Engineer: The target is a DUF3168 domain-containing protein from Hyphomicrobiales.

Target sequence: MSAPSHELVGLATARLRTYAPLTALIGANRVFLRVPDEERPPYVAMGEAVTRRSDVTCRRSTTVDLTVHAYSISSNSLQDVRAIADAVATALHDYPLALPTKRLVTLEHHGERVFYDVDGITGHAVVDFAAIIETP

Starting nanobody, numbered sequentially along the chain: EVQLVESGGGLVQAGGSLRLSCAASGFTLRISLPYWYRQAPGKEREWVAAIDPGGNIYYADSVKGRFTISRDNSKNTVYLQMNSLKPEDTAVYYCNVDDLEDLEYGPSYWGQGTQVTVSS

Modelled complex:
Amino acid sequence: MSAPSHELVGLATARLRTYAPLTALIGANRVFLRVPDEERPPYVAMGEAVTRRSDVTCRRSTTVDLTVHAYSISSNSLQDVRAIADAVATALHDYPLALPTKRLVTLEHHGERVFYDVDGITGHAVVDFAAIIETP
Amino acid sequence: EVQLVESGGGLVQAGGSLRLSCAASGFTLRISLPYWYRQAPGKEREWVAAIDPGGNIYYADSVKGRFTISRDNSKNTVYLQMNSLKPEDTAVYYCNVDDLEDLEYGPSYWGQGTQVTVSS
Repeated sequence: MSAPSHELVGLATARLRTYAPLTALIGANRVFLRVPDEERPPYVAMGEAVTRRSDVTCRRSTTVDLTVHAYSISSNSLQDVRAIADAVATALHDYPLALPTKRLVTLEHHGERVFYDVDGITGHAVVDFAAIIETP
Repeated sequence: EVQLVESGGGLVQAGGSLRLSCAASGFTLRISLPYWYRQAPGKEREWVAAIDPGGNIYYADSVKGRFTISRDNSKNTVYLQMNSLKPEDTAVYYCNVDDLEDLEYGPSYWGQGTQVTVSS
């Protein structure tokens, strides 16, 4: 039986890979669970999924904090990577992912950070989400 | 050991139909995310269709209404029924699968591809 975080990440990946506004920005098959060696931006990489148990009186629930990373090489600004981050946030916020063995109660965008990586040229966004998942 | 084997490609006249199959071994498709992609010579690979375990189905606009993705969990196989084929559908078609039962983020599995050629 899959862990809640694995089901969430897999389905979120599928949603991002099939979301036209995002694929218009980064191209097809550019959302990765594991980034290929020497892959060039732009692309999106699925980040950490941190699970917390959340017990409520009527049902078992799990909180999963999910990050999604976006990368783009900017000529003069972070506008490209911010556009990618906005598309990622829009794609997932309140999206009703149909988890195979669990029920998604909520999936909410909580914010993002946008900055240049240590190389000074790669724009990087970290987009944060929180999900509440019930086990039947 | 994980394997994905595509089949069903070939040469067909415009307006014709083909059914592609992707047979999986070494893991269970029931808890997985299969995709179909295609790549024409000299062009970037593009996404075509996907089906998730919850029953949601996704199509690229260019194939919507003509292509149908399905799965048969008893045969561990994903299909792409392609109707009303056009010369622009000519490409190598790839099966790609994300296994949701992997406890670590691992690489997606890819088949070797099957050639579809549509002539006028």

All structures and binding effects here are predictions from modelled interfaces, not measurements.

What does Leu103Tyr/Tyr105Arg do in the binder's CDR3?

Analyst: Predicted affinity is essentially unchanged, so the starting design remains the reference. Tyr103 rests against target His6, which leucine only grazed. Arg105 gives up the tyrosine's packing on target Val9 and Leu33, and its hydrogen bond goes to the backbone of target Met46 instead of Gly47. The gains and losses may cancel.

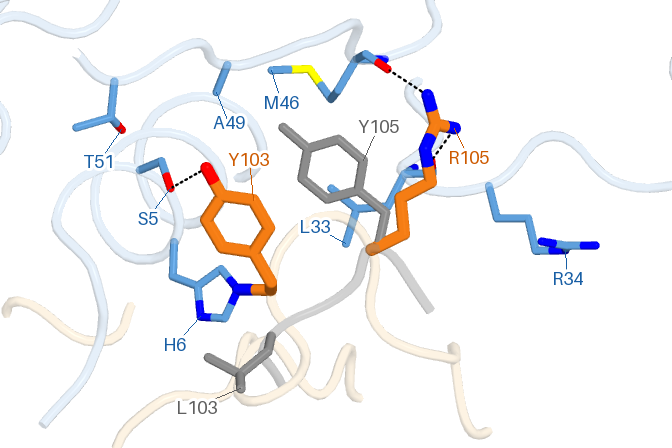
Leu103Tyr/Tyr105Arg near target His6, Leu33 and Met46, with old side chains in gray, new ones in orange and target residues in blue. These views use one predicted model apiece and draw its polar contacts as dashes; the discussion ignores those that don't recur across predictions.

Engineer: What about Pro107Glu, also in CDR3?

Analyst: It is a poorer predicted binder. Pro107 lies at the edge of target Arg34, where an acid might seem welcome, but the variant has no reliable docked structure. Proline's rigidity may help this version of the loop hold its shape.

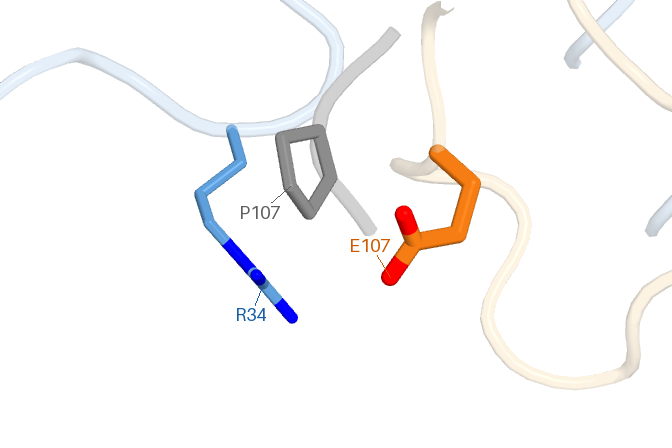
Pro107Glu beside target Arg34.

Engineer: And Asn56Ile/Leu103Phe, spanning CDR2 and CDR3?

Analyst: Predicted binding is weaker. The original side chains only brush target Ala98 and His6, respectively. With the more hydrophobic pair, the binder's placement becomes uncertain, and those light contacts don't explain why.

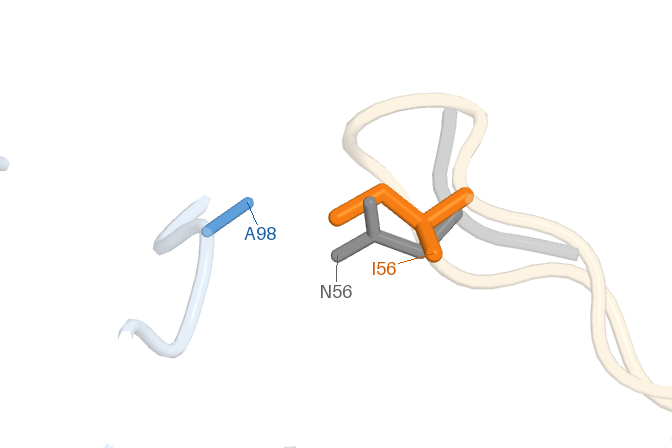
Asn56Ile near target Ala98, with the variant laid onto the earlier design's pose.

Engineer: How does Asp98Asn in CDR3 fare?

Analyst: Predicted affinity falls. Binder Asp98 forms a salt bridge with target Arg17, and the asparagine variant yields no dependable complex. Asparagine is nearly the same size but neutral, which suggests that the negative charge matters here.

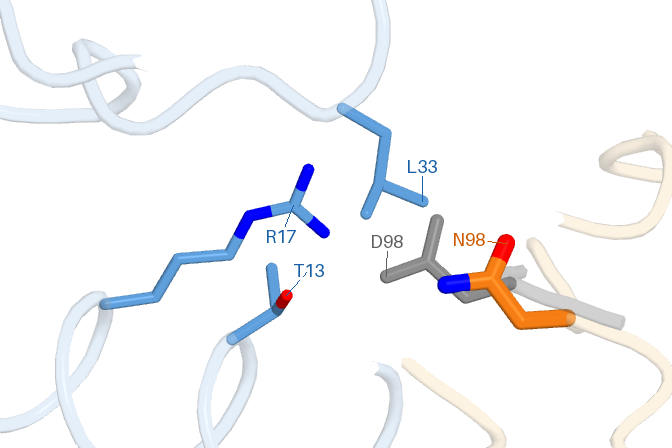
Asp98Asn among target Thr13, Arg17 and Leu33.

Engineer: Suppose the replacements are Asp98Val/Asp102Asn.

Analyst: That variant comes out behind in the prediction, with no clear binding position. Valine cannot pair with target Arg17, so the missing salt bridge is again a likely cause. Binder Asp102 had only a marginal contact with target His6, though its effect can't be separated out.

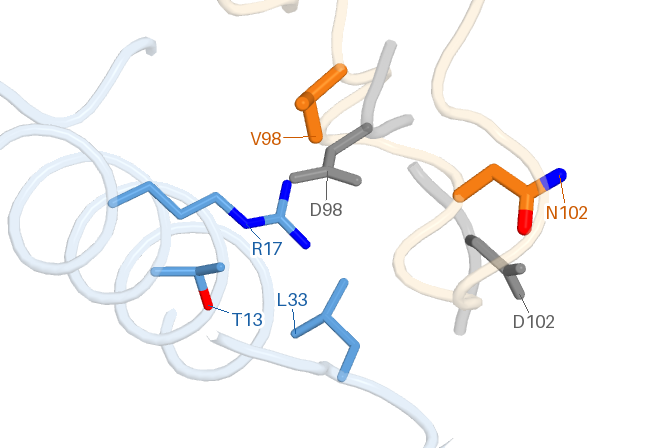
Asp98Val/Asp102Asn, with target Thr13, Arg17 and Leu33 drawn.

Engineer: What happens with Leu100Gln in CDR3?

Analyst: Predicted affinity is lower. Binder Leu100 lies against Gly10 in a target helix, and with glutamine the docking is unresolved. Glycine has no side chain, leaving a shallow patch that a hydrophobic group can cover. A polar amide probably does that less well.

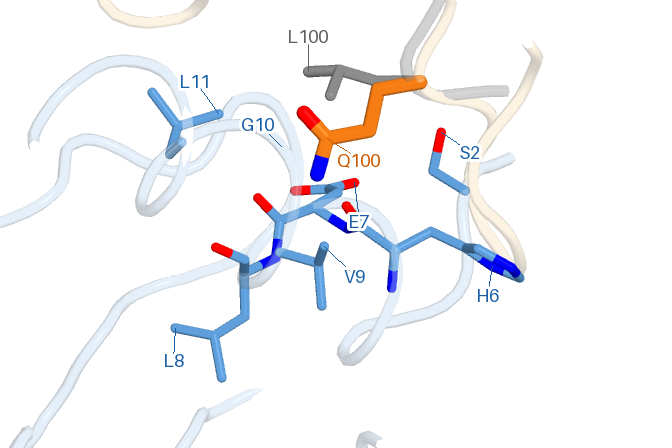
Leu100Gln near target His6, Glu7 and Gly10, with the variant laid onto the earlier design's pose.

Engineer: And Leu33Glu in the binder's CDR1?

Analyst: The result is a poorer predicted binder. This leucine also sits against target Gly10, and the glutamate variant finds no convincing fit. Burying a charge against the helix could be costly, even with target Arg17 in the neighborhood.

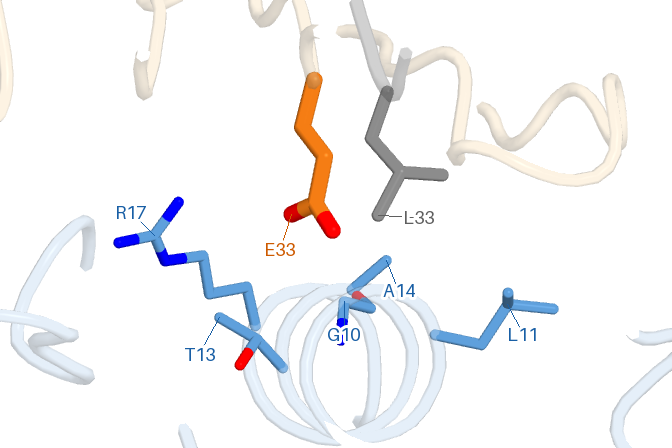
Binder Leu33Glu near target Gly10, Ala14 and Arg17.

Engineer: How does Leu100Asp/Leu103Ser compare?

Analyst: Predicted binding is weaker than the reference's, and the complex is poorly defined. Small polar groups replace the leucine covering target Gly10 and the one skimming target His6. Given the glutamine result, losing hydrophobic cover at binder position 100 is a plausible cause, but the two replacements aren't separated.

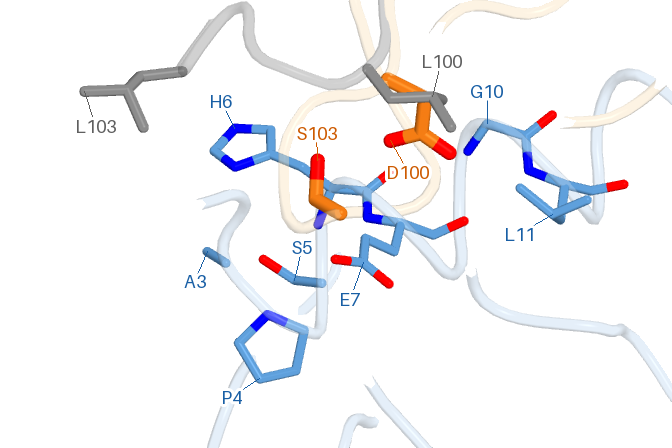
Leu100Asp/Leu103Ser near target His6, Glu7 and Gly10, with the variant laid onto the earlier design's pose.

Engineer: What about Leu33Asn/Pro53Leu/Leu100Phe/Tyr105Phe, across all three CDRs?

Analyst: Predicted affinity rises sharply, and this variant becomes the reference. Binder Asn33 hydrogen-bonds to the backbone of target Gly10, where leucine simply packed. Leu53 keeps the proline's contact with target Pro100 and adds target Leu11. Phe100 spreads beyond Gly10 to target His6 and Leu33, and its backbone hydrogen-bonds to His6.

Phe105 still packs against target Val9 and Leu33, though without the tyrosine's bond to the target Gly47 backbone. The binder's unchanged Asn56 also gains a hydrogen bond to the backbone of target Ala98. Broader hydrophobic cover and new hydrogen bonds could explain the gain, but no single replacement can take the credit.

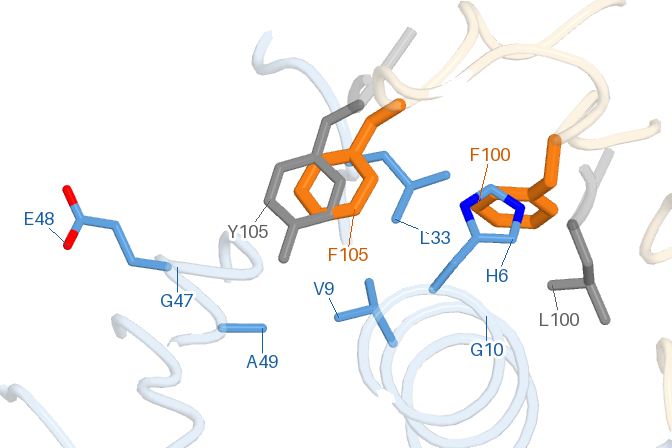
Leu100Phe and Tyr105Phe near target His6, Val9, Gly10 and Leu33.

Engineer: From there, what does Asp52Leu/Leu53Phe do in CDR2?

Analyst: It comes out far behind in the prediction. Binder Asp52 and Leu53 both lie against target Leu11, with Leu53 also reaching target Pro100. The variant has no trustworthy docked arrangement. Although those partners are hydrophobic, there may be too little room for the larger side chains.

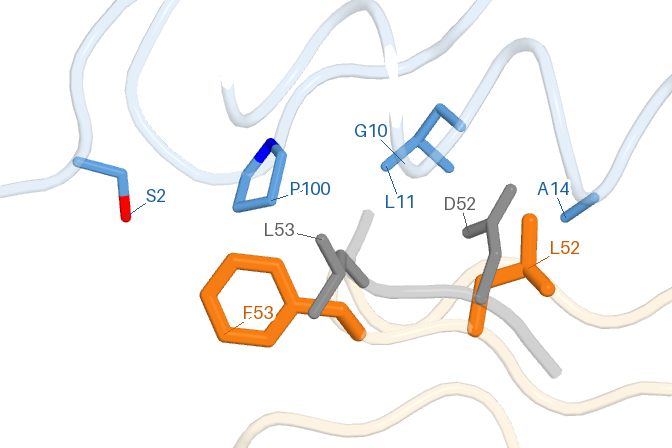
Asp52Leu/Leu53Phe near target Leu11, Ala14 and Pro100.

Engineer: And Asp99Ile in CDR3?

Analyst: Predicted binding is stronger, so Ile99 is carried into the new reference. Neither side chain makes a consistent contact with the target. Elsewhere, binder Leu53 gains packing on target Gly10, while Phe100 loses its backbone hydrogen bond to target His6. The effect may be indirect, through loop shape or the removal of a charge; the contacts don't settle it.

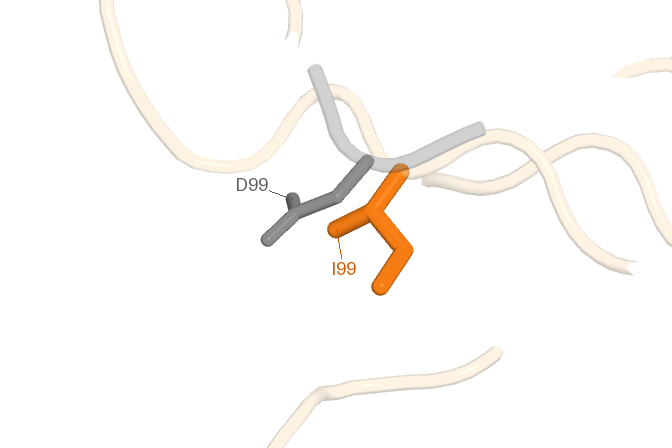
Asp99Ile, with no target residue close enough to be drawn.

Engineer: How does Asn33Ser/Asp98Glu/Phe100Tyr/Ser108Thr fare?

Analyst: Predicted affinity drops. Binder Ser33 loses the asparagine's hydrogen bond to target Gly10 and makes no lasting contact. Glu98 preserves the salt bridge with target Arg17, and Tyr100 preserves the packing on target Gly10 and Leu33. CDR3 position 108 merely trades a faint touch on target Arg17 for one on Asn29.

Binder Tyr35 gains a hydrogen bond to Arg17 but leaves target Ala14, and Leu53 leaves Gly10. A looser hold on that helix is a reasonable explanation, though the replacements aren't tested singly.

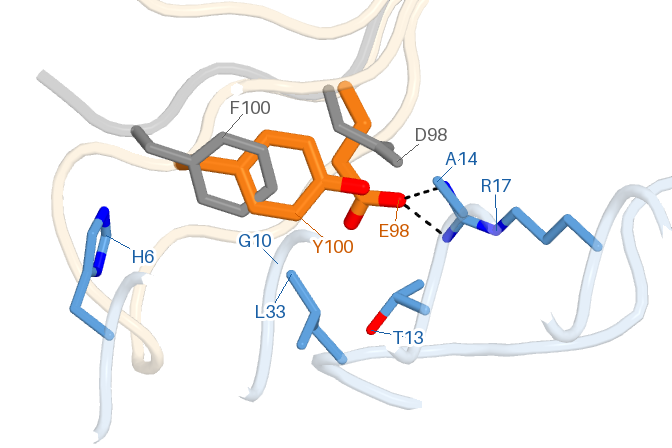
Asp98Glu and Phe100Tyr near target Gly10, Arg17 and Leu33.

Engineer: What about Asp52Tyr/Gly54Arg in CDR2?

Analyst: This is a much poorer predicted binder, and its position on the target is uncertain. In the reference, Asp52 sits against target Leu11, while Gly54 just skirts target Leu11, Ala98 and Pro100. Both replacements add considerable bulk, so crowding is again plausible, at either position or both.

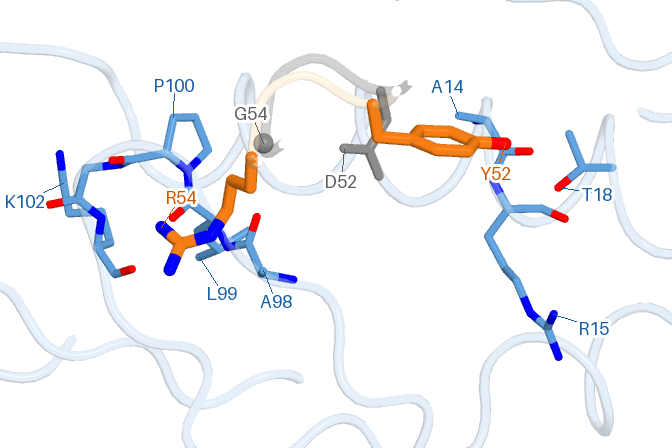
Asp52Tyr/Gly54Arg near target Arg15, Ala98 and Pro100, with the variant laid onto the earlier design's pose.

Engineer: What does Pro107Glu do on the current reference?

Analyst: Predicted affinity holds about level, and the reference keeps its proline. Pro107 has no consistent target contact here, whereas Glu107 forms a salt bridge with target Arg34. Meanwhile, binder Phe105 loses its packing on target His6 and Val9. The new bridge brings no net benefit, but the earlier penalty is gone, so this replacement's effect seems to depend on the surrounding sequence.

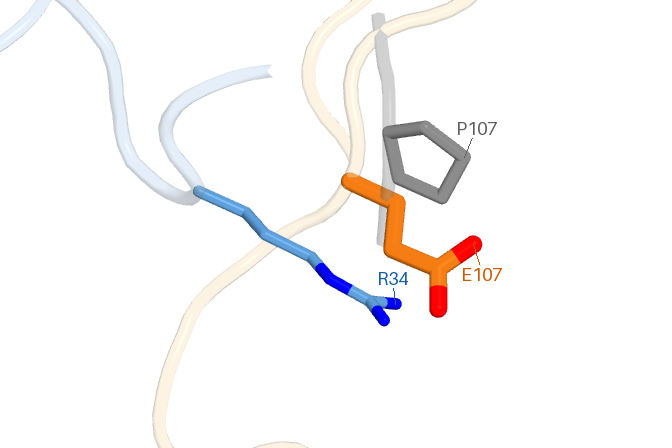
Pro107Glu and target Arg34.

Engineer: And Leu103Glu/Glu104His in CDR3?

Analyst: This pair comes out ahead in the prediction and is carried forward. Binder Leu103 had packed against target His6 and hydrogen-bonded to it through its backbone. Glu103 does neither, and position 104 has no stable target contact before or after. Phe105 also loses its packing on target His6 and Val9. These contact changes don't account for the improvement.

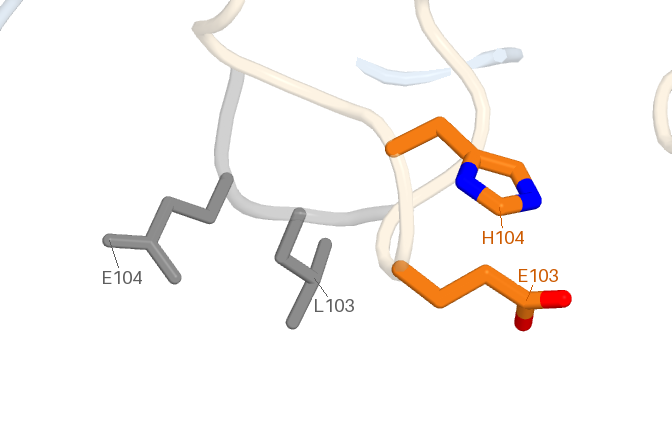
Leu103Glu/Glu104His, with the old binder laid onto the new pose and no target residue close enough to be drawn.

Engineer: Which design is best overall?

Analyst: That latest reference, which carries Leu33Asn/Pro53Leu/Asp99Ile/Leu100Phe/Leu103Glu/Glu104His/Tyr105Phe. Its predicted binding is far stronger than the starting design's, and its interface is modelled with confidence.

Final sequence: EVQLVESGGGLVQAGGSLRLSCAASGFTLRISNPYWYRQAPGKEREWVAAIDLGGNIYYADSVKGRFTISRDNSKNTVYLQMNSLKPEDTAVYYCNVDIFEDEHFGPSYWGQGTQVTVSS

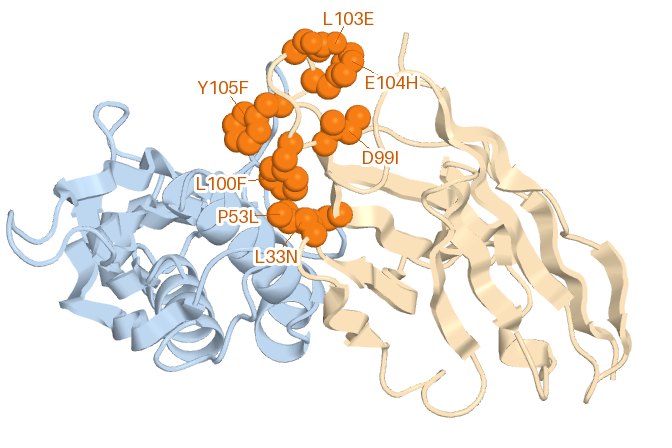
The whole final complex, with the target in pale blue, the binder in pale orange and side chains that differ from the start as orange spheres.

Engineer: So what does this target want from a binder?

Analyst: The predictions favor close cover of the target helix running through Gly10, Ala14, Arg17 and Thr18. Binder position 98 needs an acid, preferably the original aspartate, to pair with Arg17. Position 100 suits a large hydrophobic group, with phenylalanine covering target Met1, Gly10 and Leu33. At binder position 33, neutral asparagine can bond to the Gly10 backbone.

In CDR2, the favored arrangement has compact Asp52 against target Leu11, Leu53 against target Gly10 and Pro100, glycine at 54, and Asn56 bonded to the target Ala98 backbone. In CDR3, Phe105 covers target Leu33, and Gly106 makes a backbone-to-backbone hydrogen bond with target Arg34. Ile99 and the Glu103/His104 pair are favored without steady target contacts.

Aromatics that were never varied complete the interface: binder Tyr35 on target Ala14 and Arg17, Trp47 and Tyr58 on target Thr18, and Tyr37 and Trp110 on target Asn29.

The predictions argue against a neutral residue at binder position 98, glutamine or aspartate at 100, glutamate at 33, and paired bulky replacements across 52 to 54. They also caution against judging by contacts alone, since an added salt bridge can bring nothing and a variant that sheds contacts can still improve.